Biochemist: The target is a cytosolic protein from Bacillus coahuilensis, possibly a single domain of it: MAFRDMFRRFQQECETSDHHKENTLQTHYYKASVDHVFQSVESLIKANGYTIQTVSKEHGEIMAGKGKVFLVSTILVLRPFEVAVDFKLTTDKGSLTGAYPKLRGEIEEFYKMLDKDLTLVKR

The starting design is a 63-residue minibinder: DKREEYLAEREFIISIIEEYRAQGKSVEELAARLEEVEDDEGFRNIASLYLSKQIRKLRREIA

Where do they meet?

Structural biologist: Mostly on the target's strands. The binder's first helix lies against target Glu61, Met63 and Phe70, a loop passes target Lys88, and the third helix crosses target Thr74, Leu76 and Leu78. Every structure and binding outcome here is a prediction, with no measured affinity behind it.

Biochemist: What does p.Arg56Phe/p.Arg60Val do to the binder?

Structural biologist: It brings a predicted loss. Both sit in the third helix. Phe56 packs against target Leu76 and Leu78 but gives up arginine's salt bridge to Asp18 and hydrogen bond to Tyr29. Val60 only grazes target Leu78 and cannot bond to its backbone as Arg60 does. This patch may need polar partners, though the two effects cannot be separated.

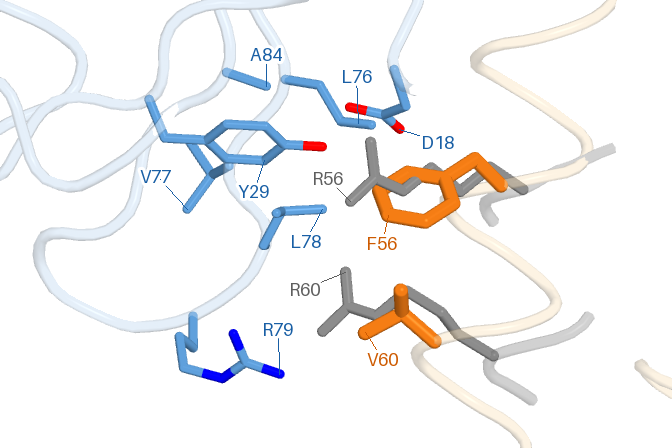
Binder p.Arg56Phe/p.Arg60Val beside target Asp18, Tyr29, Leu76 and Leu78, with old side chains gray, new ones orange and target residues blue. Throughout, dashed lines are the polar contacts of just the one model drawn; the discussion ignores those that don't recur across predictions.

Biochemist: And p.Glu28Ala?

Structural biologist: The prediction is essentially unchanged. Neither side chain at this second-helix position makes lasting contact with the target. A salt bridge appears between binder Arg56 and target Asp86, without evident benefit, and the parent sequence stays.

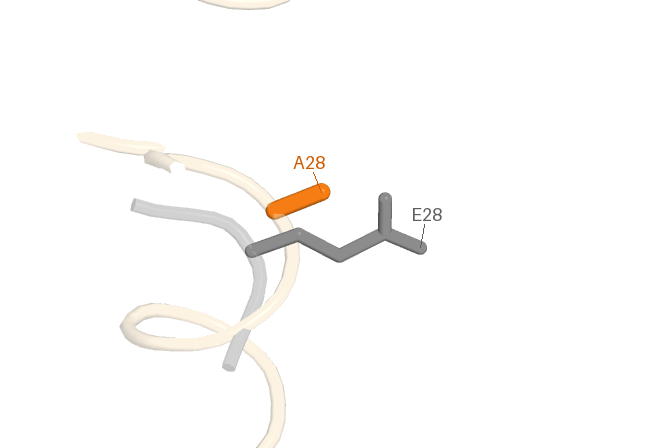
Binder p.Glu28Ala, with no target residue near enough to draw.

Biochemist: How does p.Arg10Asn/p.Arg56His fare?

Structural biologist: A large loss is predicted, and the binder has no reliable placement. In the parent sequence, Arg10 on the first helix rests against target His59 and pairs with Glu61, while binder Arg56 pairs with target Asp18. Both replacements are shorter and mostly uncharged, so losing salt bridges is a plausible cause.

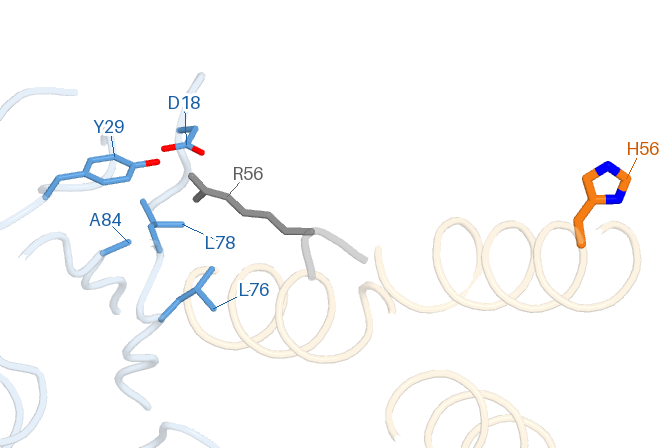
Binder p.Arg56His, overlaid on the earlier design's pose, near target Asp18, Tyr29 and Leu76.

Biochemist: What about p.Lys2Arg/p.Tyr50Phe?

Structural biologist: That is a predicted loss. Arg2, at the start of the first helix, keeps lysine's contacts with target Phe70, Thr90 and Asp92, adding a hydrogen bond to the Thr91 backbone. Phe50, in the third helix, meets target His59 as tyrosine does. Binder Ile46 trades packing against target Phe70 for a backbone bond to Lys88, but the contacts offer no clear explanation.

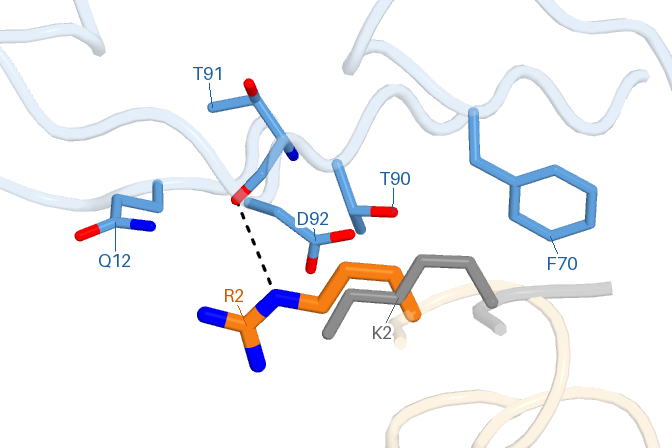
Binder p.Lys2Arg near target Phe70, Thr90, Thr91 and Asp92.

Biochemist: What happens with p.Arg3Tyr?

Structural biologist: It gives a predicted gain and becomes the parent sequence. Like arginine, this first-helix tyrosine touches target Gln53 and Phe70 and hydrogen-bonds to Thr54. It also reaches target Met63, although binder Leu7 loses that contact. An aromatic ring with a polar tip probably suits this greasy patch and its polar rim.

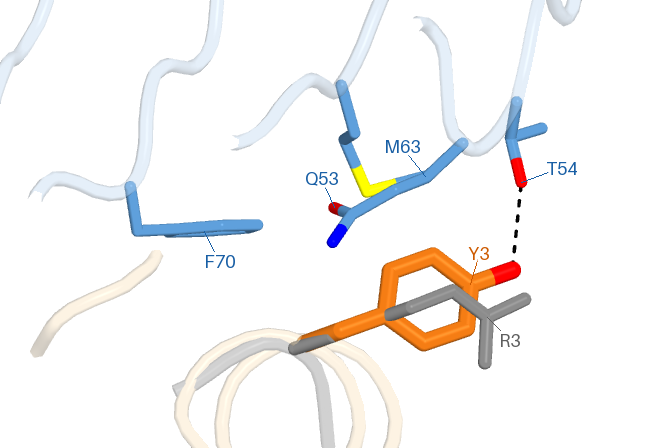
Binder p.Arg3Tyr among target Gln53, Thr54, Met63 and Phe70.

Biochemist: Where does p.Arg56Lys/p.Arg60His leave things?

Structural biologist: With a predicted gain, so both mutations carry forward. Lys56 keeps the contacts with target Asp18, Tyr29 and Leu76, adding a salt bridge to Asp86 and packing against Leu78. In the parent sequence, Arg60 lies near the target's likewise positive Arg79. His60 eases that repulsion and hydrogen-bonds to the target's Leu78 backbone. Better charge matching may be responsible, but neither mutation can take the credit alone.

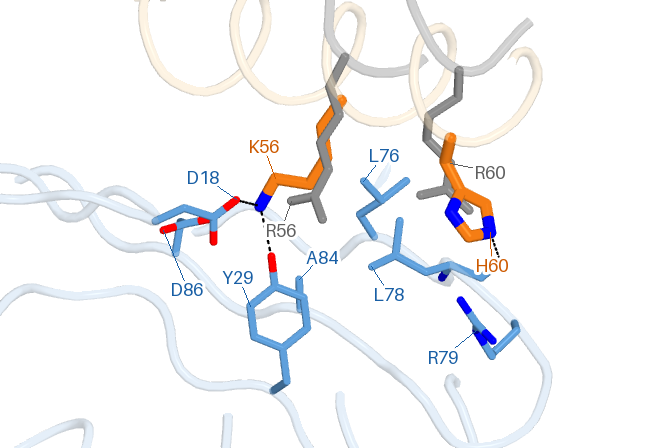
Binder p.Arg56Lys/p.Arg60His near target Asp18, Leu78, Arg79 and Asp86.

Biochemist: Does p.Lys53Ser change anything?

Structural biologist: Very little in the prediction, so the parent sequence stands. This third-helix lysine bonds to the backbone of target His59 and Gly60 and leans on Leu76. Serine instead touches target Thr74, while binder Tyr50 gains a hydrogen bond to target His59, perhaps compensating.

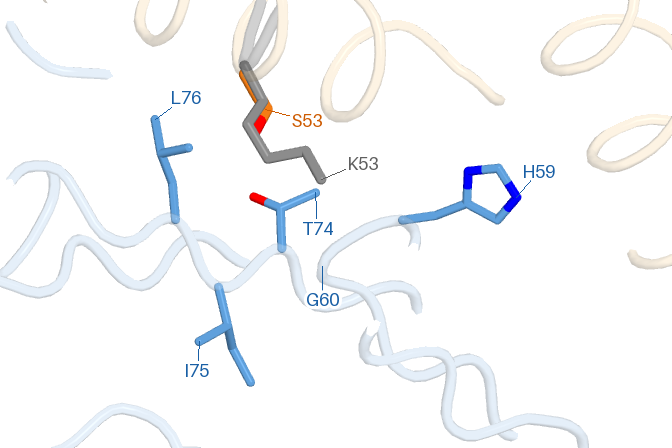
Binder p.Lys53Ser near target His59, Gly60, Thr74 and Leu76.

Biochemist: What is the result of p.Leu49Glu?

Structural biologist: The predicted loss is large. Leu49, early in the third helix, nestles against target Thr74, Asp86, Phe87 and Lys88. Glutamate keeps only the Lys88 packing and puts a negative charge near target Glu15 and Asp86. Repulsion and poorer packing probably both contribute.

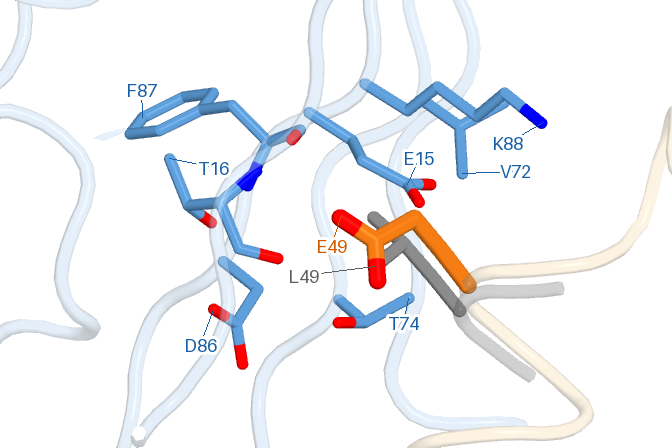
Binder p.Leu49Glu near target Glu15, Thr74, Asp86 and Lys88.

Biochemist: How about p.Tyr3Gln/p.Tyr6Met?

Structural biologist: That produces a large predicted loss, with no dependable pose. In the parent sequence both first-helix rings cover target Met63 and Phe70. Binder Tyr6 also touches target Val72 and hydrogen-bonds to Glu61. Flexible replacements probably cover this surface poorly, though their individual costs are unknown.

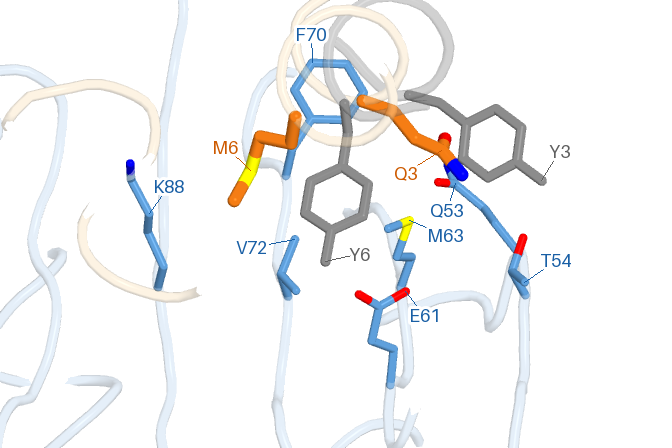
Binder p.Tyr3Gln/p.Tyr6Met with target Thr54, Glu61, Met63, Phe70 and Val72.

Biochemist: And p.Arg10Trp/p.Tyr50Lys?

Structural biologist: Again the predicted loss is large and the placement uncertain. Both original residues rest against target His59. Tryptophan cannot reproduce Arg10's salt bridge to target Glu61, and lysine lacks Tyr50's ring. Either could matter.

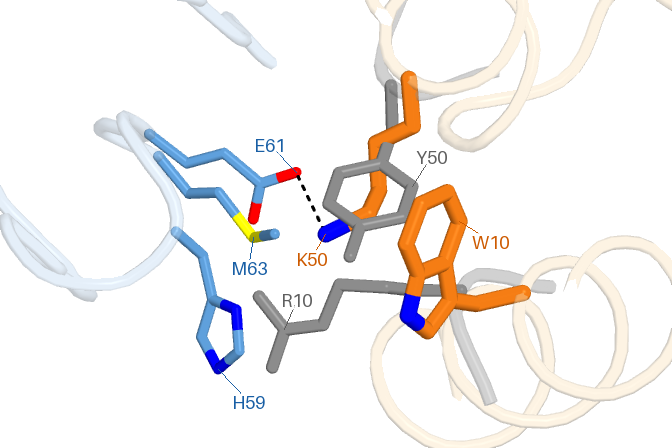
Binder p.Arg10Trp/p.Tyr50Lys with target His59, Glu61 and Met63.

Biochemist: What comes of p.Arg10Leu/p.Ile46Val?

Structural biologist: A large predicted loss, without a trustworthy pose. Leucine removes the charge facing target Glu61, and valine shortens the binder's loop residue that touches target Phe70. Each design replacing Arg10 fares badly, suggesting its salt bridge matters, but each also carries a second mutation.

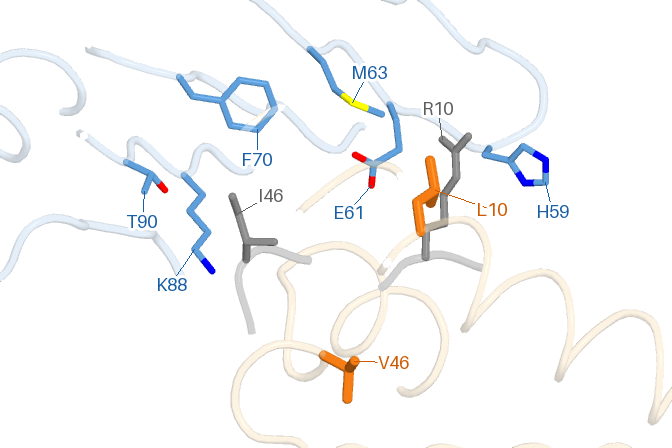
Binder p.Arg10Leu/p.Ile46Val with target His59, Glu61 and Phe70.

Biochemist: What does p.Leu49Ile do?

Structural biologist: It yields a predicted gain and joins the parent sequence. Isoleucine retains leucine's contacts and also reaches target Val72, so branching nearer the backbone may fit this surface better. Neighbours adjust too: binder Leu7 regains target Met63, binder Lys53 swaps its bond to target Gly60 for packing there and on Thr74, and binder Lys56 leaves target Leu78.

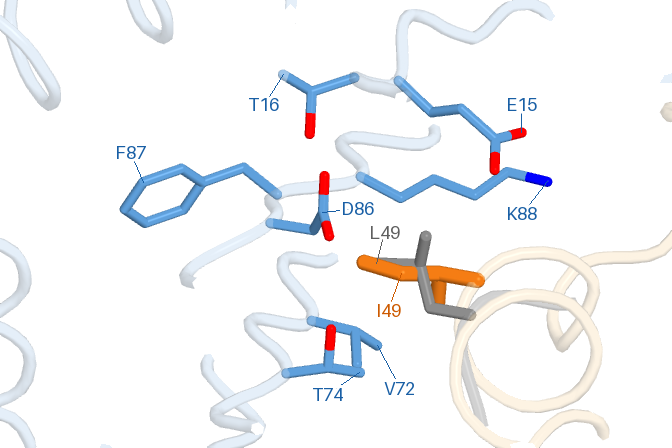
Binder p.Leu49Ile among target Val72, Thr74, Asp86, Phe87 and Lys88.

Biochemist: How does p.Lys2Pro/p.Ile49Met compare?

Structural biologist: It shows a large predicted loss. Pro2 still touches target Phe70 but loses Thr90 and the Asp92 salt bridge. Unbranched Met49 misses target Val72, and binder Leu7 slips off target Met63. Proline might also alter the start of the helix, so the cause remains ambiguous.

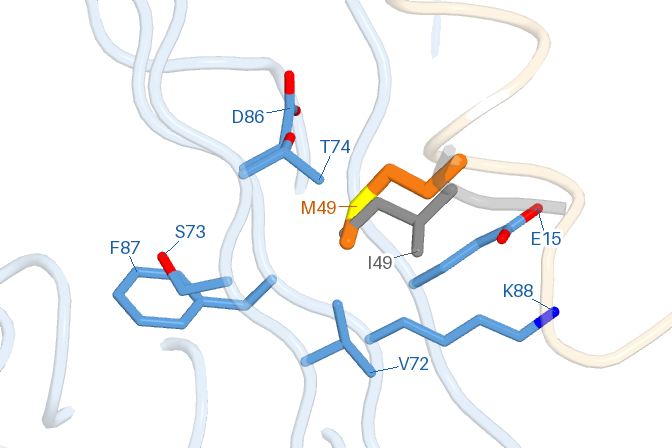
Binder p.Ile49Met near target Val72, Thr74, Asp86 and Lys88.

Biochemist: What about p.Asn45Leu?

Structural biologist: A gain is predicted, and the parent sequence takes it on. Both asparagine and leucine at this loop position bond to target Lys88 through the backbone, and now binder Ile46 does too. Leucine makes no steady new contact itself, so any benefit may come indirectly, through the loop's shape.

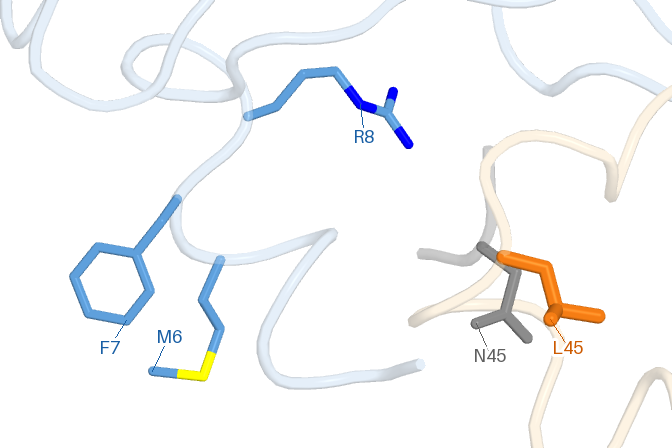
Binder p.Asn45Leu near target Met6, Phe7 and Arg8.

Biochemist: And its neighbour, with p.Ile46Ala?

Structural biologist: There the prediction is a large loss. Isoleucine packs against target Phe70 and makes that backbone bond to Lys88, whereas alanine holds no stable contact. The binder shifts: its Lys2 leaves target Thr90 and Thr91, and its Tyr6 leaves Phe70. New contacts from binder Leu45 and Tyr50 do not compensate. Isoleucine's bulk probably helps seat the loop.

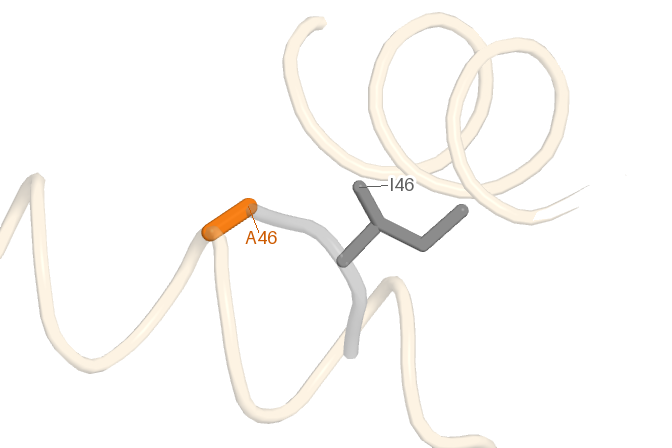
Binder p.Ile46Ala, with the old binder overlaid on the new pose and no target residue near enough to draw.

Biochemist: What follows from p.Tyr3Ala?

Structural biologist: A large loss in predicted binding. Alanine still touches target Gln53, Met63 and Phe70, but the Thr54 hydrogen bond disappears. The pose moves, again pulling binder Lys2 off target Thr90 and Thr91 and binder Tyr6 off Phe70. A methyl group seems too small to hold the helix in place.

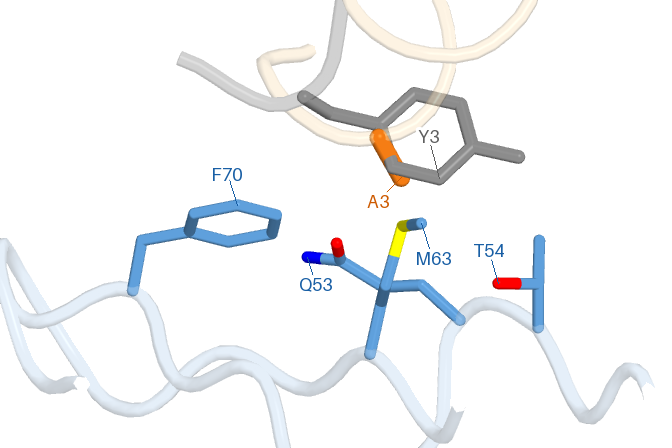
Binder p.Tyr3Ala among target Gln53, Thr54, Met63 and Phe70.

Biochemist: Does p.Ser52Ala matter?

Structural biologist: Predicted binding stays about level, and the mutation is not kept. Although it lies in the third helix, neither side chain consistently touches the target.

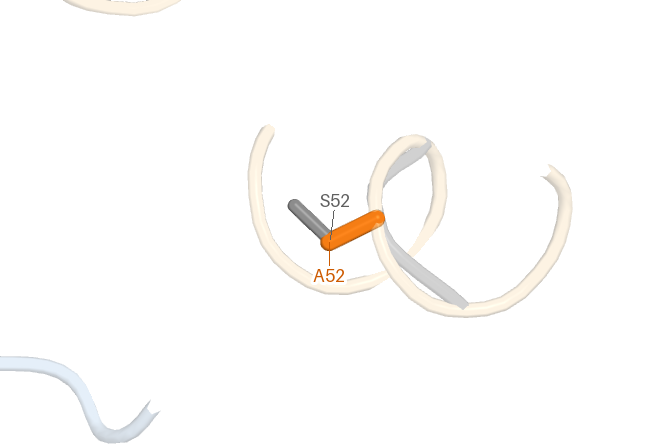
Binder p.Ser52Ala, with no target residue near enough to draw.

Biochemist: And p.Lys2Leu/p.Arg44Gly?

Structural biologist: No appreciable change is predicted, so the parent sequence remains. Leu2 packs against target Phe70, Thr90 and Asp92 without lysine's salt bridge, suggesting that the bridge is dispensable. Binder position 44, ending the second helix, has no steady contact here as either arginine or glycine.

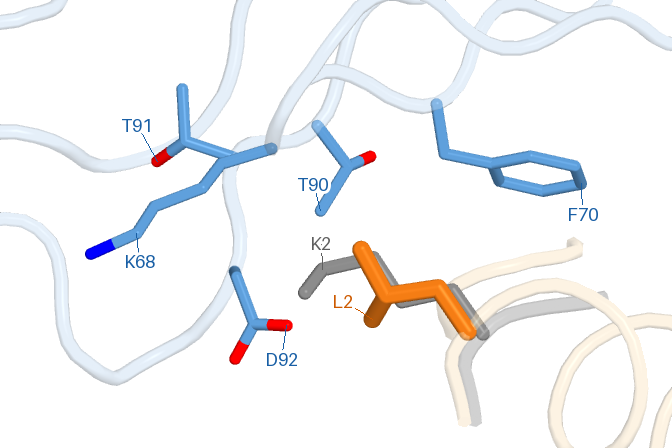
Binder p.Lys2Leu near target Phe70, Thr90, Thr91 and Asp92.

Biochemist: Which design is best overall?

Structural biologist: The one carrying p.Arg3Tyr/p.Asn45Leu/p.Leu49Ile/p.Arg56Lys/p.Arg60His, a large predicted gain over the start, with a confidently modelled interface: DKYEEYLAEREFIISIIEEYRAQGKSVEELAARLEEVEDDEGFRLIASIYLSKQIKKLRHEIA

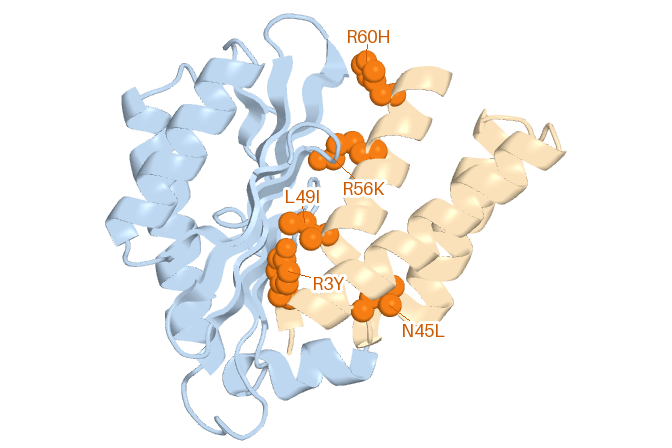
The whole final complex, with the target pale blue, the binder pale orange and side chains that differ from the start as orange spheres.

Biochemist: So what does this target want from a binder?

Structural biologist: The predictions favor a nonpolar centre with well-matched polar groups around it. On the binder's first helix, that means tyrosine at position 3, covering target Met63 and Phe70 and bonding to Thr54. Binder Tyr6 and Arg10, facing target Glu61, also look worth keeping, though they only ever change alongside other residues.

In the binder's loop, the predictions favor Leu45 and a bulky Ile46, with backbone bonds to target Lys88. On the third helix they favor Ile49, reaching target Val72, and the pairing of Lys56, by target Asp18 and Asp86, with His60, by target Leu78. Binder positions 28, 44, 52 and 53 tolerate the smaller residues tried, and position 2 appears to accept leucine.

They disfavor alanine at binder position 3 or 46, negative charge at 49, and trading away the polar groups at 56 and 60 together.